# Shaping a minibinder against an actinomycete serine/threonine protein kinase

Target sequence: MNFLKKALAVGCATAAALAVTPATGNAASSPIAACGGGSYHQIDSHKLGNVATVYLLYNGTTNCVVTWRTNPGNPIRLLAAIAKQKSSGSIGPYINDDDKYTTYAGPVKVDAPGTCIDWGGGVTLNGVWTVWYDGPSHCG

Starting binder, 72 residues: MSEVYNQAPSGPQQNFEYELVGIEEDDDTIVIEATATNKSDPSKKYYHILTFEDTDDDGFFDLTDLDREKLN

Computed backbone of the complex, before any changes:
């Protein structure tokens, strides 16, 4: 009993912290993979100038948004956002992923059976933080 | 004029034209109140309340809620 408790705790803490940070930042190779692969397929997209594309993907149940850079590189601010319409006609809460990324923002997801969504994304275009949304849309 | 406002009128609801009524700022929250006119049917007007929040304290404000009421 005495030997297990201290050695395991020390080893896991230091190694786990370093290994997790580099690997998680570069996992997905495509919008479909970022949404979890499987039965996800693109149902819409919108170009943010020539800098990024907002993708809307659907797997039969879940709507997923990623905003993917045309040219990955040094981290820049990107936004991926999704919300569903309430019965009141208001929209929210929005699920946002807004941070500096090398390749893409997202996934952000909502299940909206029989309800419309609002989906969108953002990127800096020509020095101006630029956001685009489409909604209410995809009402089904 | 907040940079958040410059994003909201042209962005969140592409089917509407916004006219600013007011901006209220709190620590990590910006609320924009605007009248919204349907681009396809200008007789349809709404009052929108858009809430933006800096939920991660990184200086990035994002739309978190859109409340609307019919004006006519």

The target is a serine/threonine protein kinase from Actinomycetes, or possibly one domain of it, and the site consists mostly of strands. The binder's fourth strand forms backbone hydrogen bonds with target Ile91, Tyr94 and Asn96. The loop leading into that strand faces a charged patch around target Arg77, Asp98 and Asp99, while the binder's N-terminal loop follows an aromatic-rich stretch from target Trp129 to Tyr133.

All structures and binding outcomes here are computed predictions, with no measurements behind them. Each variant is compared with the template, the best design so far. Target residues are marked as such, and all others belong to the binder.

## The fourth strand and the flanking loops

After Leu63→Phe/Leu66→Phe, predicted affinity is much lower. In the template, Leu63 rests against target Tyr94 and Tyr133, and Leu66 pairs its backbone with target Ile91. The variant has no reliable bound structure. Rigid rings may fit this surface less well than leucines, though the pair does not separate the two positions.

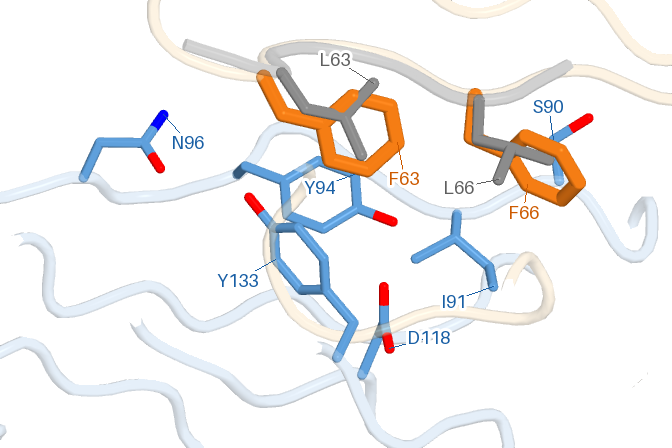
Leu63→Phe/Leu66→Phe is overlaid on the template's pose near target Ile91, Tyr94 and Tyr133, with old side chains gray, new ones orange and target residues blue. The close-ups each come from a single predicted structure, whose polar contacts are dashed; some don't hold up in repeat predictions, and the text doesn't count them.

For Phe61→Ser/Arg68→Pro, the computed result is far weaker binding. Phe61 only grazes target Arg77 and Asp98, as Arg68 does target Gln85, Gly89 and Ser90, yet the variant cannot be placed with confidence. The cause may lie within the binder: proline lacks a backbone NH and suits strands poorly, while serine gives up hydrophobic bulk.

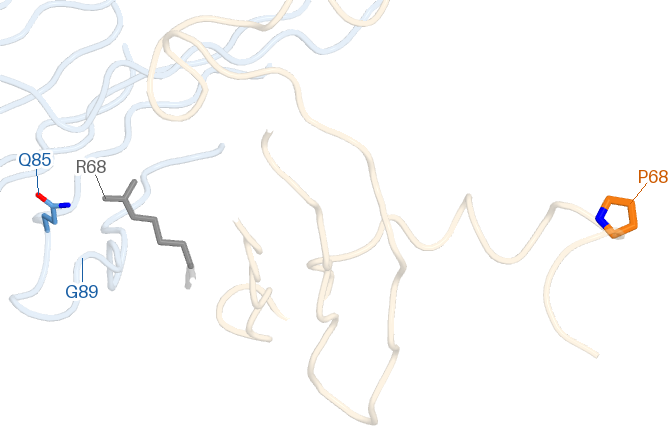
Arg68→Pro is overlaid on the template's pose beside target Gln85 and Gly89.

The modelled binding outlook for Gln7→Phe is strongly negative. Gln7 hydrogen-bonds to the backbone of target Trp129 and Val131 and lies against target Trp129 and Thr130. A phenyl ring cannot supply those bonds, which may be why no convincing complex emerges.

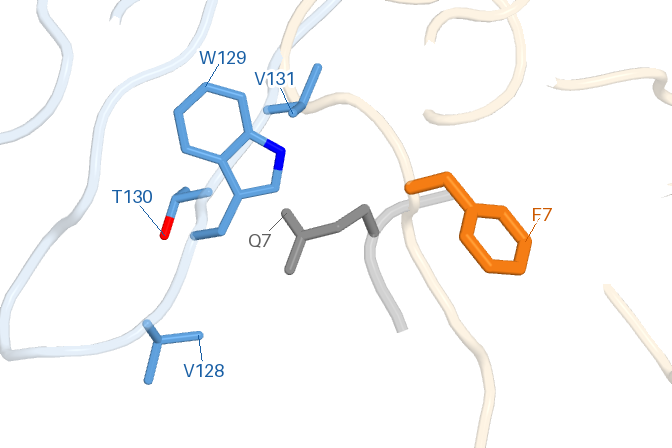
Gln7→Phe is overlaid on the template's pose along target Val128 to Val131.

Introducing Thr64→Arg/Arg68→Lys is expected to lower binding. Thr64 pairs with target Tyr94 through the backbone, and Arg68 makes only glancing contacts. The variant's placement is uncertain, and the old contacts do not reveal which change matters. The starting design remains the template.

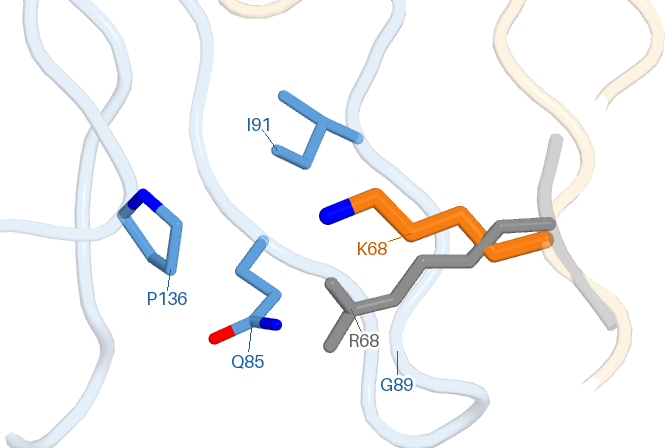
Arg68→Lys is overlaid on the template's pose near target Gln85, Gly89, Ile91 and Pro136.

## Around target Tyr133 to Pro136

Asn38→Arg improves predicted affinity. On the binder's second strand, Asn38 has no persistent target contact, whereas the longer arginine just reaches target Pro136. Elsewhere, Gln14 gains a backbone hydrogen bond with target Tyr133, plus packing and a hydrogen bond with target Asp134. The benefit may therefore be largely indirect. Arg38 joins the template.

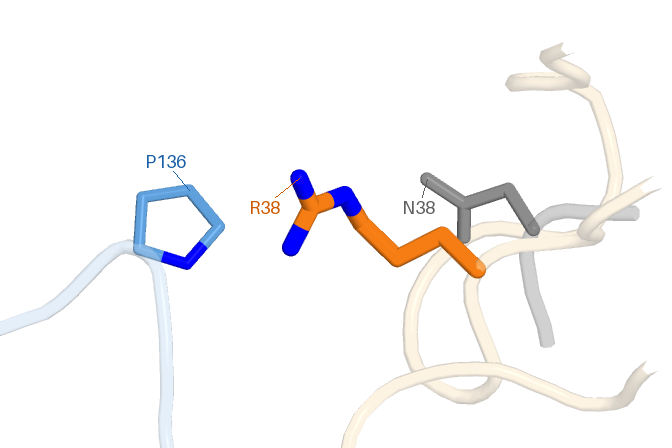
Asn38→Arg is shown beside target Pro136.

After Pro12→Met/Gln13→Phe, modelled affinity is higher. Met12 keeps proline's packing and backbone bond with target Tyr133 and also reaches target Val131. Position 13 exchanges a hydrogen bond to target Asp118 for packing against target Asp118, Tyr133 and Asp134.

The fourth strand adjusts too: Leu66 meets target Tyr94, and Arg68 trades hydrogen bonds with target Gly89 and Ser90 for a salt bridge to target Asp118. Broader packing and the new charge pair plausibly help, but neither change can be credited alone. Both are carried forward.

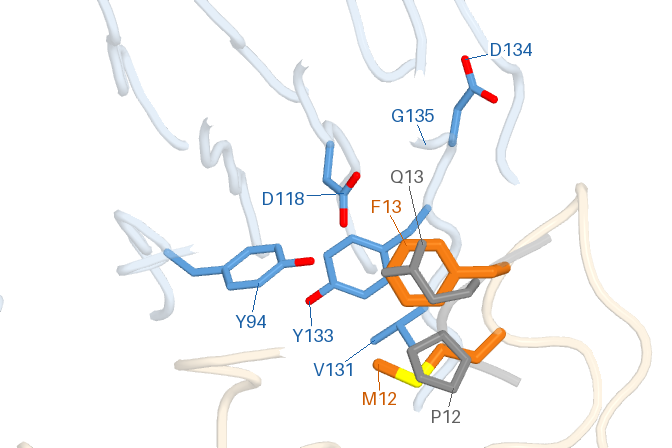
Pro12→Met/Gln13→Phe is shown with target Asp118, Val131, Tyr133 and Asp134.

## The charged patch and the adjoining strand

For Asp58→Tyr, computed binding is much weaker. Asp58 merely brushes target Asp98 in the template, so lost contacts do not explain why the variant lacks a dependable pose. A large ring may disturb this binder loop or crowd its approach to the target.

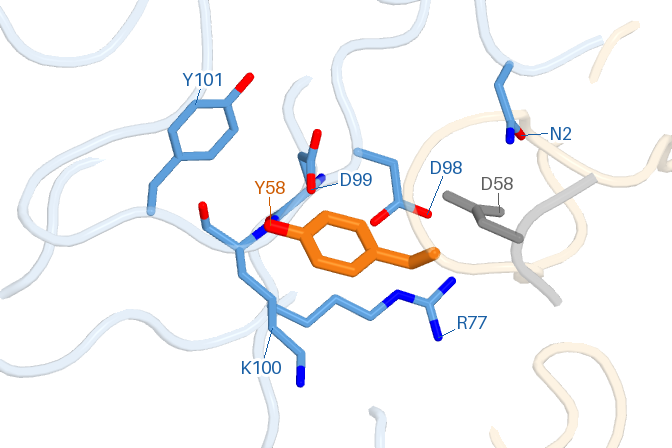
Asp58→Tyr is overlaid on the template's pose near target Arg77, Asp98, Asp99 and Lys100.

The predicted binding outlook for Thr64→Val is sharply negative. Valine has nearly the same shape and could in principle keep the backbone bond to target Tyr94, yet no trustworthy bound arrangement appears. The hydroxyl it replaces with a methyl seems to matter, for a reason the target contacts do not show.

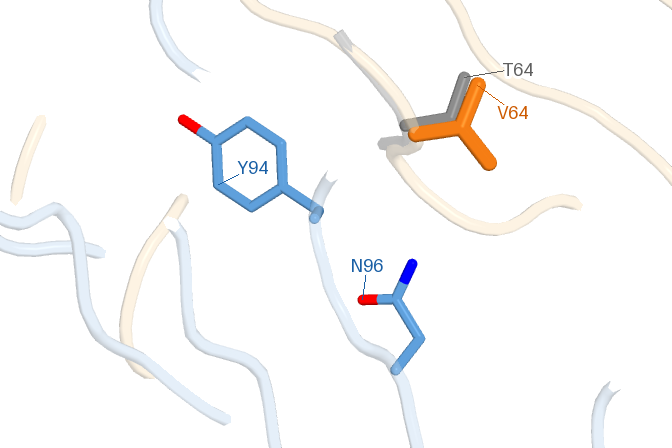
Thr64→Val is overlaid on the template's pose beside target Tyr94 and Asn96.

Introducing Gly11→Gln/Phe60→Arg is predicted to raise binding greatly. Phe60 lies against target Arg77 and Asp98. Arg60 still leans on target Arg77, despite their like charges, and adds a salt bridge to target Asp99 and a hydrogen bond to the backbone of target Asp98. Gln11 skims target Val131, where glycine has no lasting contact.

Elsewhere, Gln14 swaps a hydrogen bond with target Asp134 for one with target Trp132, while Met12 and Phe13 lose packing against target Tyr133 and Asp118, respectively. Arginine's polar contacts offer an appealing explanation, but replacing the flexible Gly11 could also contribute. Both changes enter the template.

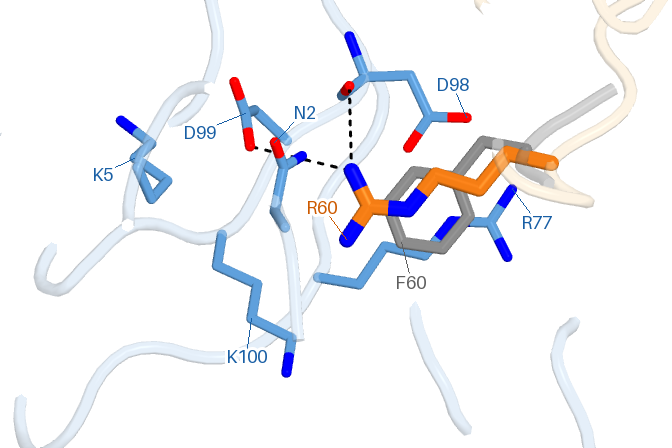
Phe60→Arg is shown with target Arg77, Asp98, Asp99 and Lys100.

## The binder loop along target Val131 to Asp134

Gln14→Trp greatly weakens predicted affinity. Both residues lie against target Trp132 and Asp134, but tryptophan loses glutamine's hydrogen bond to target Trp132 and its backbone pairing with target Tyr133. It gains a hydrogen bond to target Asp134 as Asn15 loses one, and Arg68 picks up target Pro136. The slimmer amide probably lets the two backbones align better.

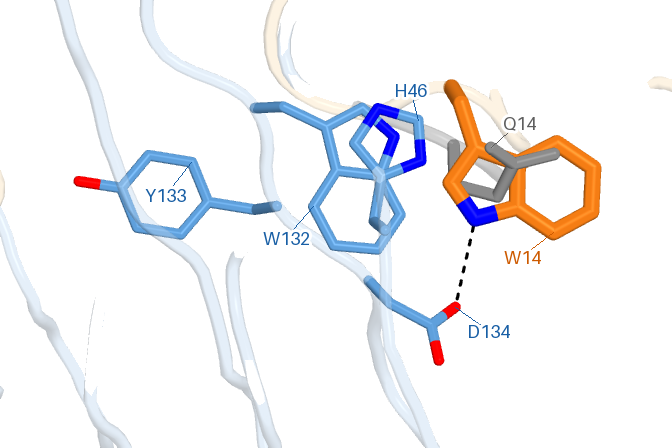
Gln14→Trp is shown with target His46, Trp132, Tyr133 and Asp134.

After Met12→Ala, computed affinity is far lower. Alanine retains both the contact with target Val131 and the backbone bond to target Tyr133, so the contact pattern does not explain the loss. Methionine may bury more surface or support the loop's shape.

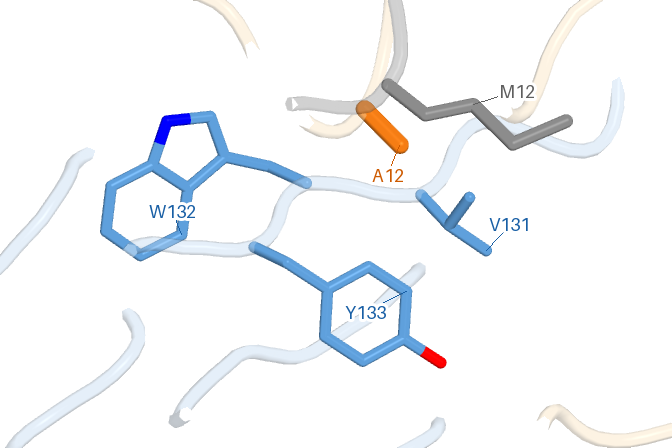
Met12→Ala is shown with target Val131, Trp132 and Tyr133.

## Position 63 and the surrounding interface

For Leu63→Phe alone, the computed result is much weaker binding. Leucine nestles against target Tyr94 and Tyr133 while its backbone bonds to target Asn96. With phenylalanine, no pose is well supported. This change is thus enough to do harm without Leu66→Phe, perhaps because the space by the two tyrosines cannot take another ring.

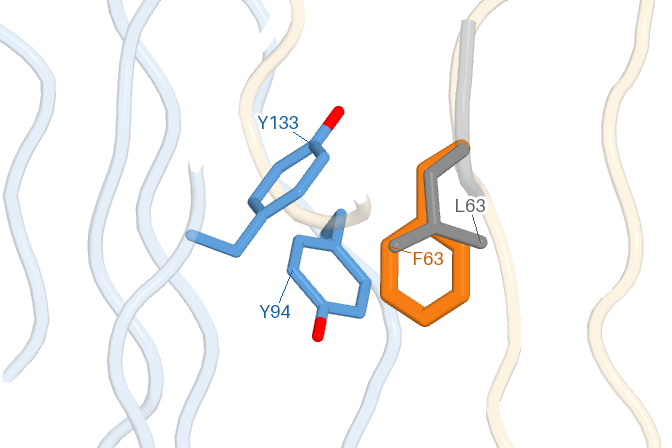
Leu63→Phe is overlaid on the template's pose beside target Tyr94 and Tyr133.

The modelled binding outlook for Asp58→Ala is roughly neutral. Neither residue holds a target contact in this background. Gln14 loses its interactions with target Trp132 and Tyr133, while Arg68 gains packing against target Pro136. The charge at position 58 appears dispensable here, suggesting that bulk is the problem with tyrosine, although that variant comes from an earlier template. Asp58 stays.

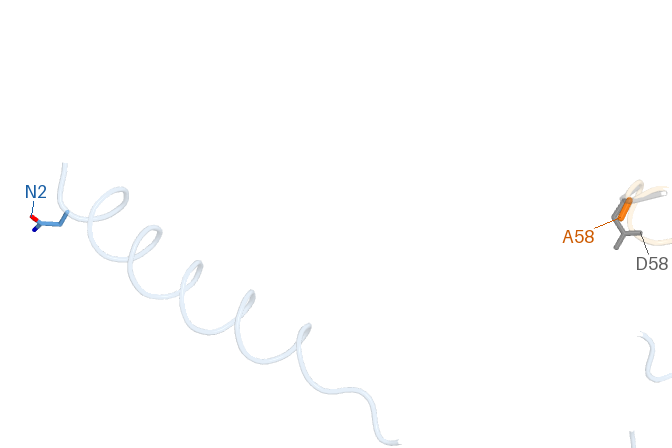
Asp58→Ala is shown with target Asn2.

Introducing Arg60→Lys is expected to lower binding sharply. Lysine keeps the positive charge but sustains none of arginine's contacts with target Arg77, Asp98 and Asp99. The binder shifts, and Gln14 loses hydrogen bonds to target Trp132 and Tyr133 and packing against target Asp134. The patch seems to need arginine's reach and its flat guanidinium group, which donates hydrogen bonds in several directions.

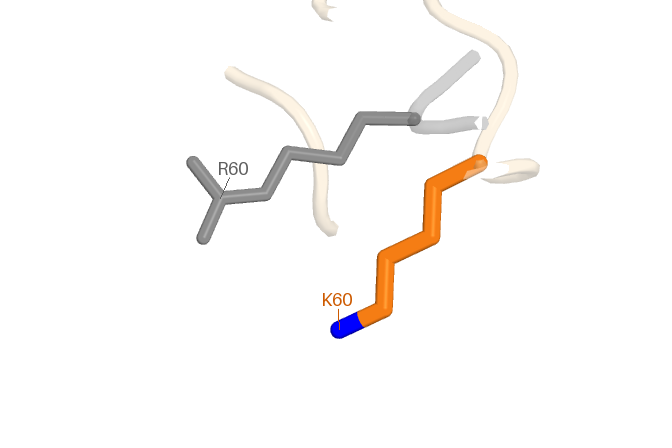
Arg60→Lys is shown with the template overlaid on the variant's pose and no target residue near enough to draw.

Thr55→Val/Leu63→Ile leaves predicted affinity about as it is. Position 55 has no stable target contact either way. Ile63 reproduces leucine's packing with target Tyr94 and Tyr133 and its backbone bond to target Asn96, though Gln14 loses packing against target Asp134. An aliphatic side chain of leucine's size apparently fits where phenylalanine does not. Neither change is kept.

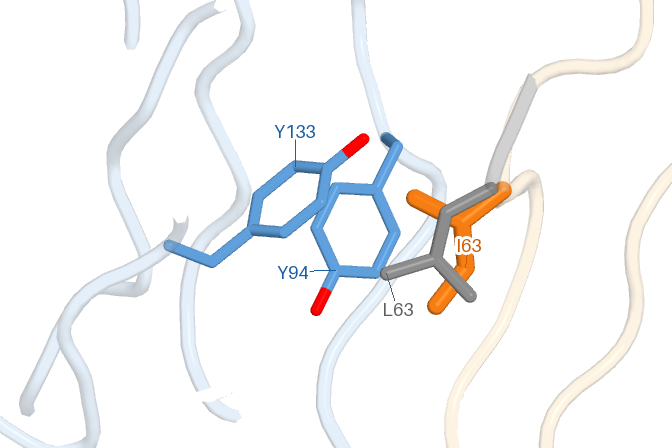
Leu63→Ile is shown with target Tyr94 and Tyr133.

After Asn6→Ile/Arg38→Pro, modelled affinity is much lower. In the template, Asn6 rests on target Val128 and Arg38 on target Pro136, but the variant's position on the target is unresolved. Proline removes the long side chain and may distort the second strand, though isoleucine could also unsettle the N-terminal loop.

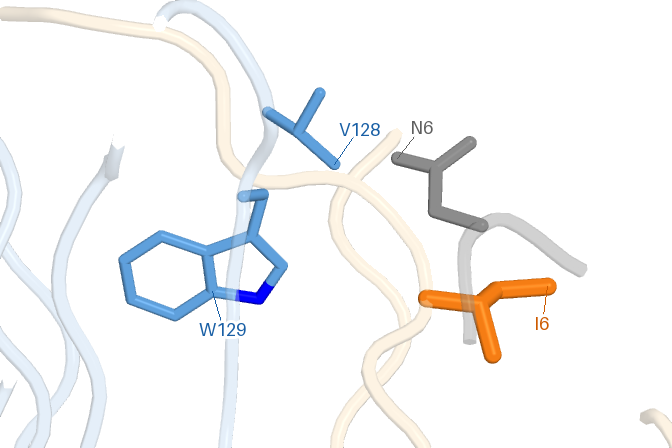
Asn6→Ile is overlaid on the template's pose beside target Val128 and Trp129.

## The whole interface

The best design carries Gly11→Gln/Pro12→Met/Gln13→Phe/Asn38→Arg/Phe60→Arg. It is predicted to bind far better than the starting design, and its interface is modelled with confidence.

Final binder: MSEVYNQAPSQMFQNFEYELVGIEEDDDTIVIEATATRKSDPSKKYYHILTFEDTDDDGRFDLTDLDREKLN

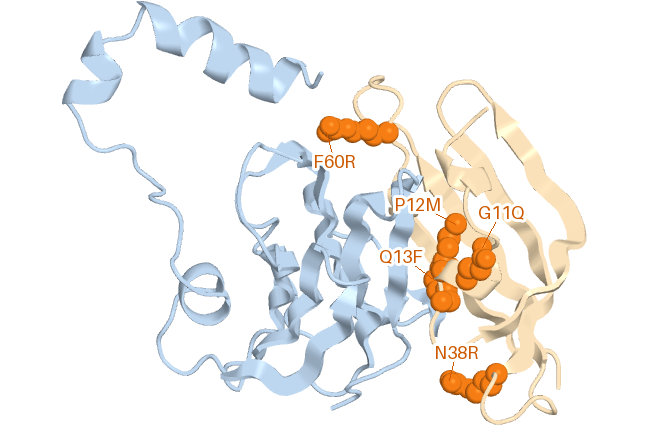
The final complex is shown with the target pale blue, the binder pale orange and side chains that differ from the start as orange spheres.

The predictions favor a binder whose fourth strand pairs with target Ile91 and Tyr94. Along it, they prefer leucine or isoleucine at position 63 and threonine at 64, while Asp65 and Arg68 form salt bridges with target Lys86 and Asp118. At the charged patch, they favor arginine specifically at position 60.

In the N-terminal loop, the favored pattern is hydrogen-bonding glutamines at positions 7 and 14 and a long hydrophobic methionine at 12. Gln11 and Phe13 accompany them, though neither is tested alone. On the second strand, arginine at 38 is preferred and reaches target Pro136.

The predictions argue against aromatic replacements at 7, 14, 58 and 63, against trimming Met12 to alanine and, less certainly, against proline in the strands. They also disfavor lysine at 60 and valine at 64, where matching charge or shape alone is not enough.